Client: Which surface of the target, a DUF403 domain-containing protein from Burkholderiales, does my minibinder cover?

The target sequence is: MLSRTADHLFWMSRYTERAENTARMLDVNYQTSLLPQSQAVAQMGWQGLLSISELLYSYKERHGEIQAREVMDFMVKDESNPSSIMSCLSAARENARAVRGALTTEVWETQNTTWLEVKRMIKSGDFEKTLRSFLSG

The starting binder is: MTEEDVAHFNFFLANLDPPIARALLHYLREGDAEGAERVIETLSEPDREVARRYLRFMREAREEARQ

Backbone model:
Amino acid sequence: MLSRTADHLFWMSRYTERAENTARMLDVNYQTSLLPQSQAVAQMGWQGLLSISELLYSYKERHGEIQAREVMDFMVKDESNPSSIMSCLSAARENARAVRGALTTEVWETQNTTWLEVKRMIKSGDFEKTLRSFLSG
Amino acid sequence: MTEEDVAHFNFFLANLDPPIARALLHYLREGDAEGAERVIETLSEPDREVARRYLRFMREAREEARQ
């Protein structure tokens, strides 16, 4: 049986990994959407991302048509989407907060600074830079 | 080319080593098939097969976009 502290550390890591996986898929999908290709093929990429993430229905319920900017908004910053990068990082931060005493000051500060920086970048609206910065750090 | 094919290729790229994926995307954007093939040759056998199928699809998509 895992201790309460071990549970929080586990979920802190899992939510962080989930955010990173989402960011990686978004970055690739954005990059391939810029390749010289038909609009139909680019559209397939965005729909495929939503389908693989099991978010197609939720997305269409809120937005209707699949459009690149709206998919990016949904997957990056929409806090009603539990799989969005912002939602996952918020969940990771809440788990880290619950066990702050078990974290080194450096680990906590890194987690907190990453969350604040991503939140700031999301507010600026430059999702490409947000994704690249997040994946680099 | 189907939605599943596109999703599969994007997933493939997302799981490549980032410098390799970046190089492949660069050559695909430039239409440089020789450069893309050179990157593909550095991959393991299963990944080479996937990448070559993707290269073919992208060449077809590029040709279609010019129509």
């Amino acid at each position: 049986m895992l201790s309460r502290t071990a549970d929080h550390l586990f979920w802190m890591s899992r939510y962080t990994e989930r955010a990173e996986n989402t960011a990686r898929m978004l970055d690739v999908n954005y990059q391939t959407s810029l390749l010289p290709q038909s609009q139909a093929v680019a559209q397939m990429g965005w729909q495929g991302l939503l389908s693989i993430s099991e978010l197609l229905y939720s997305y269409k319920e809120r937005h209707g048509e699949i459009q690149a900017r709206e998919v990016m908004d949904f997957m990056v910053k929409d806090e009603s989407n539990p799989s969005s990068i912002m939602s996952c990082l918020s969940a990771a931060r809440e788990n880290a907060r619950a066990v702050r005493g078990a974290l080194t000051t450096e680990v906590w500060e890194t987690q907190n600074t990453t969350w604040l920086e991503v939140k700031r970048m999301i507010k600026s609206g430059d999702f490409e830079k947000t994704l690249r910065s997040f994946l680099s750090g | 080319m189907t939605e599943e094919d596109v999703a599969h290729f994007n997933f493939f790229l997302a799981n490549l080593d980032p410098p390799i994926a970046r190089a492949l995307l660069h050559y695909l954007r430039e239409g440089d098939a020789e450069g893309a093939e050179r990157v593909i040759e550095t991959l393991s056998e299963p990944d080479r097969e996937v990448a070559r199928r993707y290269l073919r699809f992208m060449r077809e998509a590029r040709e279609e976009a010019r129509q």

Consultant: It covers two helical stretches, R24 to L34 and V41 to I52, and the loop between them, L35 to S38. The binder's first helix lies against both stretches, its second meets target Q31 and L35, and its fourth rests on the loop. The structures, and every verdict on whether a mutation helps, harms or preserves binding, are computed rather than measured.

Client: Taking the starting design as the current lead, does R62->E make the binder stick better?

Consultant: No, predicted binding stays roughly where it was. The arginine, in the binder's fourth helix, rests against target P36, whereas glutamate only grazes target Q37. Reversing the charge and giving up that packing seem to cost little. The lead keeps R62.

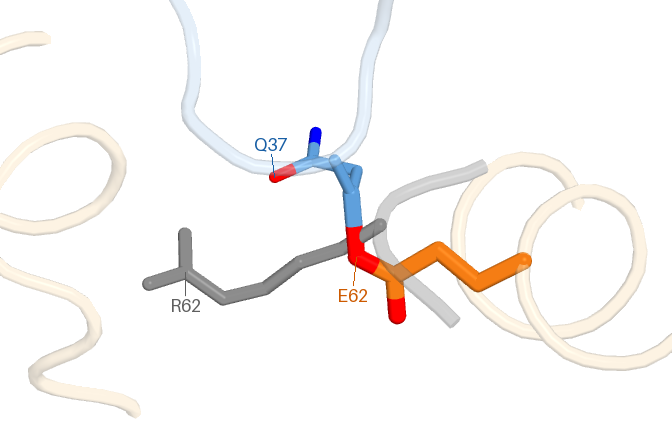
R62->E near target Q37, with the old binder overlaid on the new pose, the old side chain gray, the new one orange and target residues blue. Only one of the repeated predictions is pictured each time, with dashes for its possible hydrogen bonds; the text follows the consensus of the predictions, so the two can differ.

Client: Does A14->L weaken or strengthen the association?

Consultant: It is predicted to weaken it. Binder A14, in the first helix, sits against target R24. The leucine variant has no reliable modelled placement, so I can only infer that the larger side chain lacks room. Alanine stays.

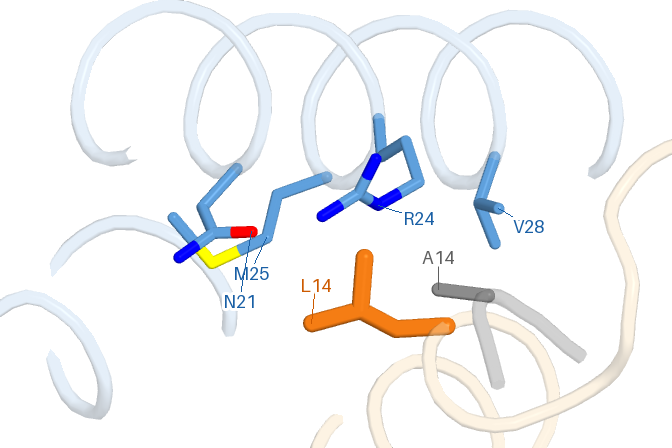
A14->L with target N21, R24, M25 and V28.

Client: Does the R62->M variant bind more tightly or more loosely than the current lead?

Consultant: Neither; it is expected to bind about as well. Methionine keeps the contact with target P36 and adds L35, while binder A14 picks up target M25. However, binder N10 loses its packing against target T32, as does binder L25 against target Q31. These shifts may cancel, and the lead is unchanged.

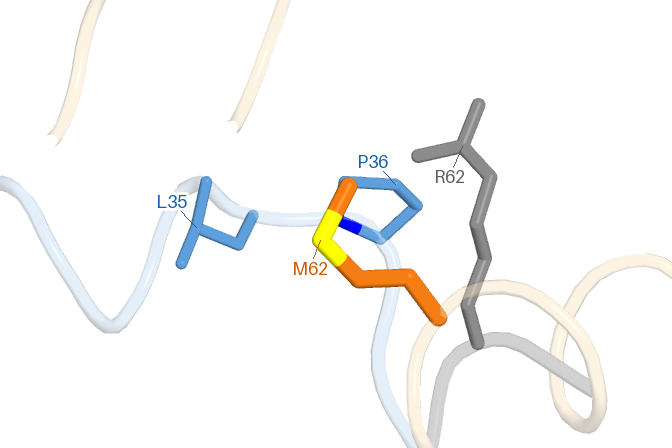
R62->M beside target L35 and P36.

Client: Is binding enhanced by L13->G?

Consultant: No, predicted binding is greatly diminished. Binder L13, in the first helix, covers target V28. Glycine has no side chain to make that hydrophobic contact, and its flexibility tends to destabilize helices. Either could matter, though the variant's position on the target is uncertain. Leucine is retained.

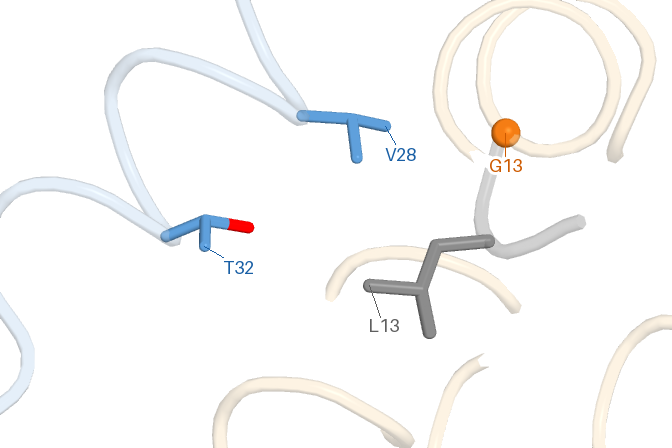
L13->G with target V28 and T32.

Client: Does N10->V give the binder a better grip?

Consultant: No, it makes computed binding worse, so N10 stays. This first-helix asparagine nestles against target V28 and T32 and hydrogen bonds to N29 and T32. Valine is similar in size, but its side chain cannot form hydrogen bonds. That is a plausible cause, although there is no dependable structure of the variant to confirm it.

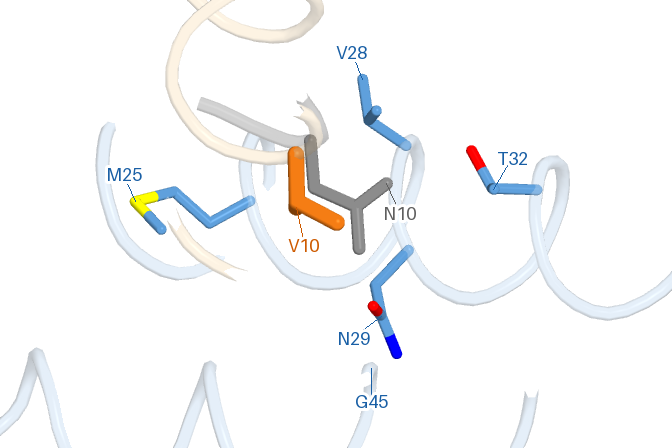
N10->V among target M25, V28, N29, T32 and G45.

Client: Does R62->Y strengthen the association or weaken it?

Consultant: It does neither in the predictions. Tyrosine lies on target P36 as arginine does. Binder M58 gains contact with that proline too, while binder N10 stops packing against target T32. The ring appears to offer no net advantage, and it is not adopted.

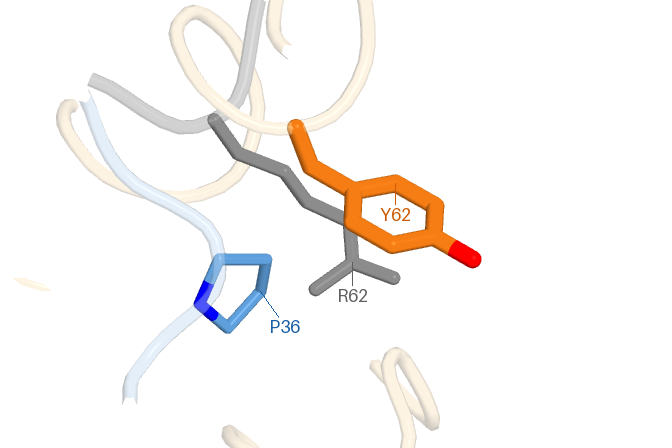
R62->Y next to target P36.

Client: Is binding tighter or looser with N10->Q?

Consultant: Looser than with the current lead, as modelled. Glutamine keeps the amide group that asparagine offers to target N29 and T32, but carries it one carbon farther out. Its own contacts cannot be assigned with confidence, yet the result suggests that reach matters as well as polarity. The lead keeps asparagine.

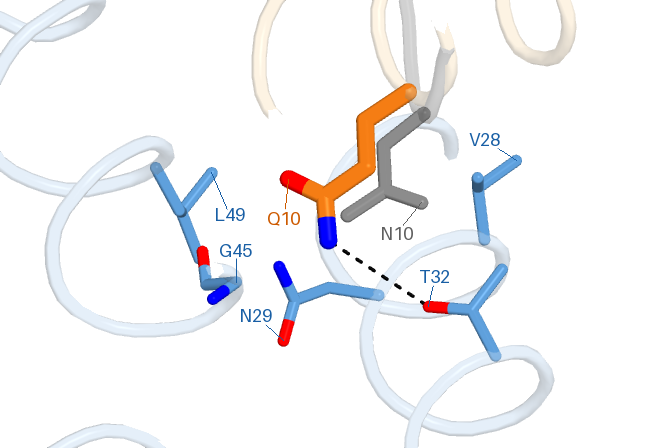
N10->Q with target V28, N29, T32, G45 and L49.

Client: Does A65->H enhance binding?

Consultant: No, computed binding is essentially unaltered. Near the end of the binder's fourth helix, alanine just brushes target S38, while histidine settles against both Q37 and S38. Meanwhile binder N10 loses its hydrogen bond to target N29, and binder L25 its packing with target Q31, perhaps offsetting the gain. The mutation is left behind.

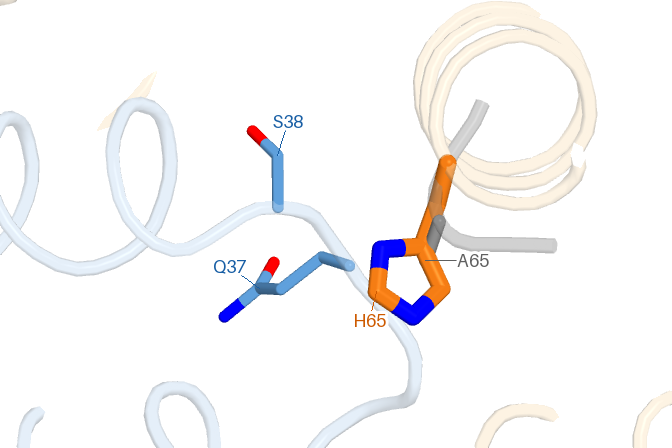
A65->H beside target Q37 and S38.

Client: Does the binder stick better with N10->F?

Consultant: No, it is predicted to bind far worse, and the lead stands. Phenylalanine puts a bulky nonpolar ring where a small amide bonds to target N29 and T32. No trustworthy bound arrangement emerges, but crowding on top of lost hydrogen bonds would account for the size of the drop.

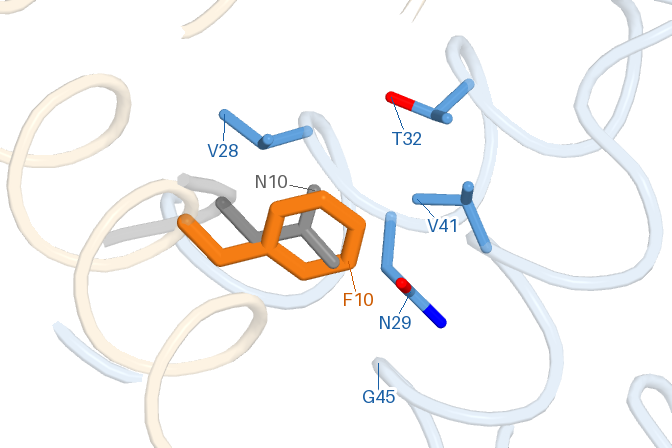
N10->F among target V28, N29, T32, V41 and G45.

Client: Does E3->P weaken or strengthen the association?

Consultant: It strengthens the predicted association, and this variant becomes the current lead. Glutamate, at the start of the binder's first helix, contacts target Q47 and G48 and hydrogen bonds to the G48 backbone and to S51. Proline gives up those bonds and lies against target M44 and Q47, while binder F57 and A61 gain contact with target V41. Proline often suits a helix's first turn, and the added nonpolar packing may outweigh the lost bonds.

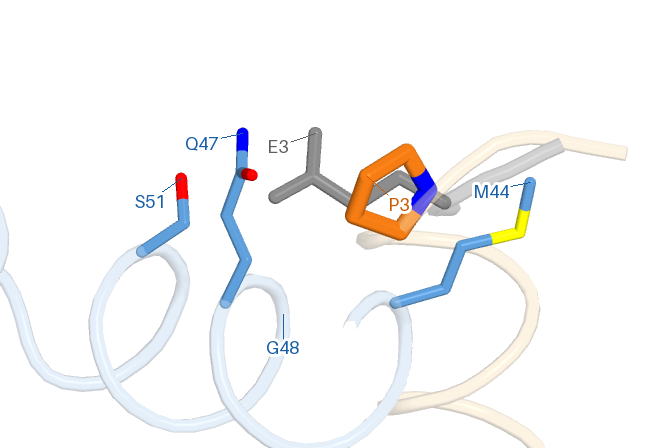
E3->P with target M44, Q47, G48 and S51.

Client: Does L28->F bind more tightly or more loosely than this lead carrying P3?

Consultant: Neither; its modelled binding is about the same. Leucine and phenylalanine both reach from the binder's second helix to target L35. The larger ring finds no additional partner, which may be why it adds nothing. Binder L28 remains.

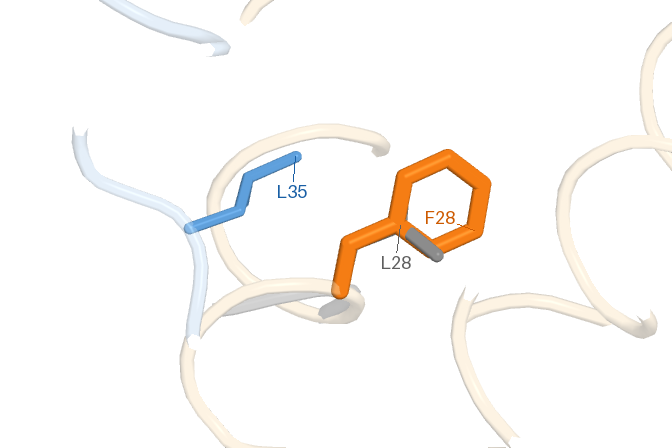
L28->F next to target L35.

Client: Is binding enhanced by E4->L?

Consultant: No, the prediction is essentially unchanged. In the current lead, E4 on the first helix hydrogen bonds to target S51, whereas leucine merely skims target G48. That bond therefore looks dispensable, possibly because water can satisfy the serine instead. The lead keeps E4.

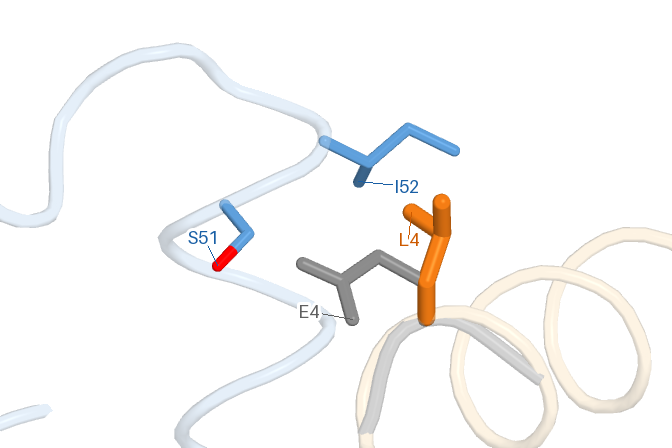
E4->L with target S51 and I52.

Client: Does N10->Y help the binder hold on to the target?

Consultant: No, expected binding is much worse, so asparagine stays. Tyrosine can hydrogen bond, but its hydroxyl sits at the far end of a large ring, probably too distant to reproduce the bonds to target N29 and T32. The variant cannot be placed reliably. Together with valine, glutamine and phenylalanine, it points to a site that needs both compact size and polarity.

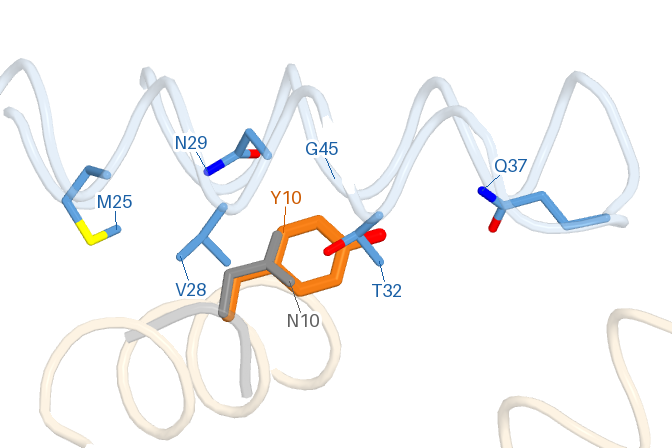
N10->Y among target M25, V28, N29, T32, Q37 and G45.

Client: Is the association weaker or stronger with M58->R?

Consultant: Stronger, by prediction, so R58 joins P3 in the current lead. Methionine, in the binder's fourth helix, leans on target L35 and Q37. Arginine preserves the L35 contact and hydrogen bonds to Q37 and the backbone of P36. Its long stem and polar tip seem well matched to a loop offering both greasy surface and bond acceptors. Elsewhere, binder M1 gains target V41 and M44, binder F57 and A61 leave V41, and binder R62 leaves target P36, so the new bonds may not be the whole explanation.

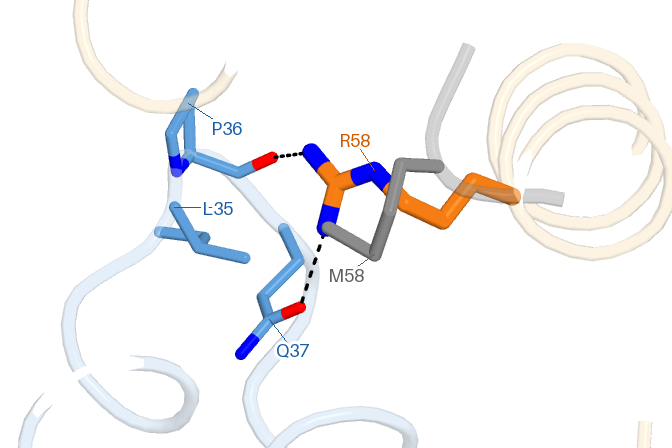
M58->R beside target L35, P36 and Q37.

Client: Does the A7->G variant bind more tightly or more loosely than the current lead?

Consultant: More tightly, as computed, and G7 is carried forward with P3 and R58. Alanine in the binder's first helix presses on target G48 and I52, while glycine only lightly meets M25, G48, L49 and I52. Binder E4 now packs against target S51, binder H8 against I52 and binder F57 against V41, although binder M1 loses target V41 and M44 and binder L28 loses L35. Removing the methyl group may let the helix settle closer, repaying glycine's usual cost in helix stability.

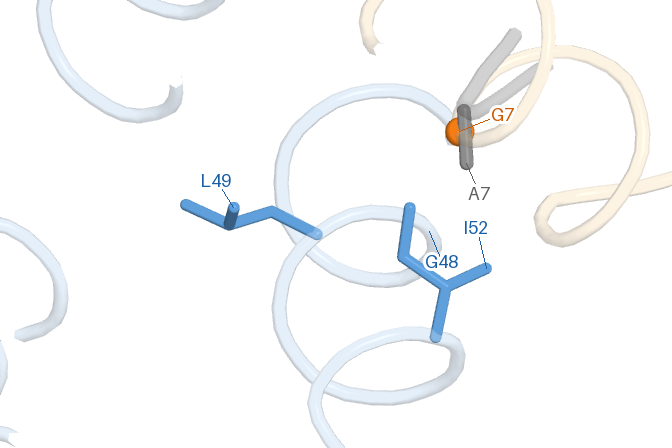
A7->G with target G48, L49 and I52.

Client: Does F11->L enhance binding?

Consultant: No, it leaves predicted binding essentially unaltered. Phenylalanine in the binder's first helix contacts target M25, and leucine keeps that contact while adding I52. The contacts do not explain why the addition brings no benefit, but either hydrophobic residue seems to serve. F11 stays.

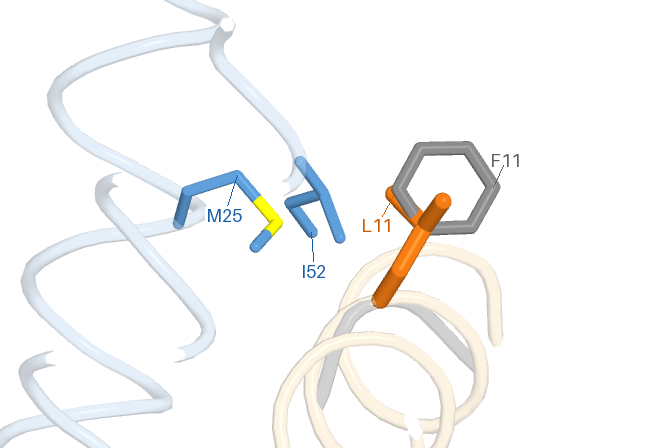
F11->L beside target M25 and I52.

Client: Does R62->F make the binder stick better?

Consultant: No, modelled binding stays about level, and the lead is unchanged. Its arginine again rests on target P36, and phenylalanine does the same. With glutamate, methionine and tyrosine also making little difference, this binder position appears tolerant.

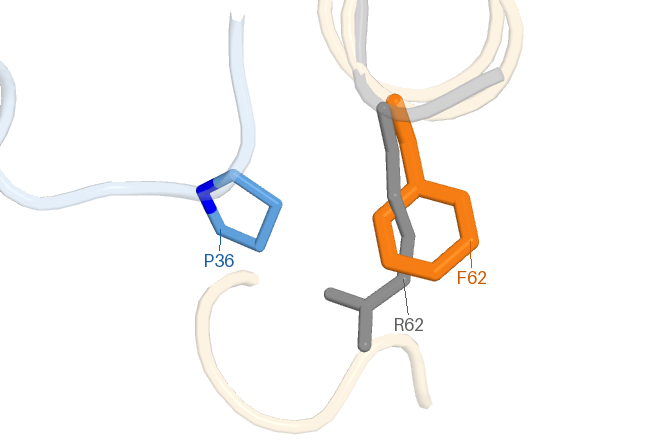
R62->F next to target P36.

Client: Which design comes out best overall?

Consultant: The one carrying E3->P + A7->G + M58->R. It is predicted to bind far better than the starting design, and its interface is modelled with confidence.

Its sequence is: MTPEDVGHFNFFLANLDPPIARALLHYLREGDAEGAERVIETLSEPDREVARRYLRFRREAREEARQ

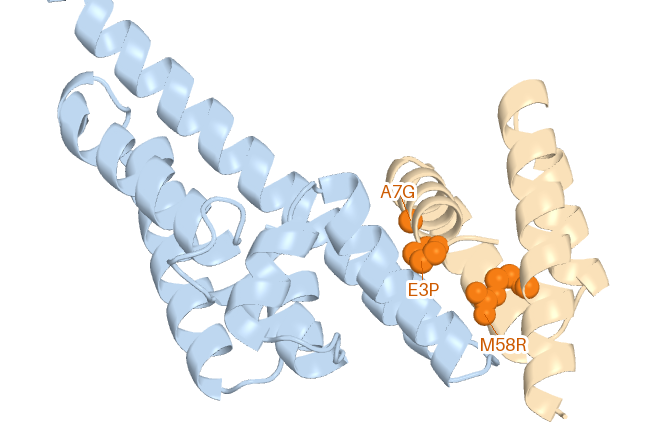
The whole final complex, with the target pale blue, the binder pale orange and the side chains that differ from the start as orange spheres.

Client: What does this target want from a binder?

Consultant: The predictions favor a first helix that fits closely against the target's helices. It is anchored by asparagine at binder position 10, hydrogen bonding to target N29 and T32, with leucine at 13 covering target V28 and a small alanine at 14 against target R24, M25 and V28. They also favor proline at binder position 3, on target M44 and Q47, and glycine at 7, opposite target G48. At the target's loop, the preference is for arginine at binder position 58, which combines packing on L35 with hydrogen bonds to Q37 and the P36 backbone.

Binder positions 11 and 28 accept either leucine or phenylalanine, and the mutations at 4, 62 and 65 make little predicted difference, even when they add contacts. What the predictions advise against is enlarging binder A14 to leucine, stripping the side chain from L13, or replacing N10 with something nonpolar, longer or aromatic.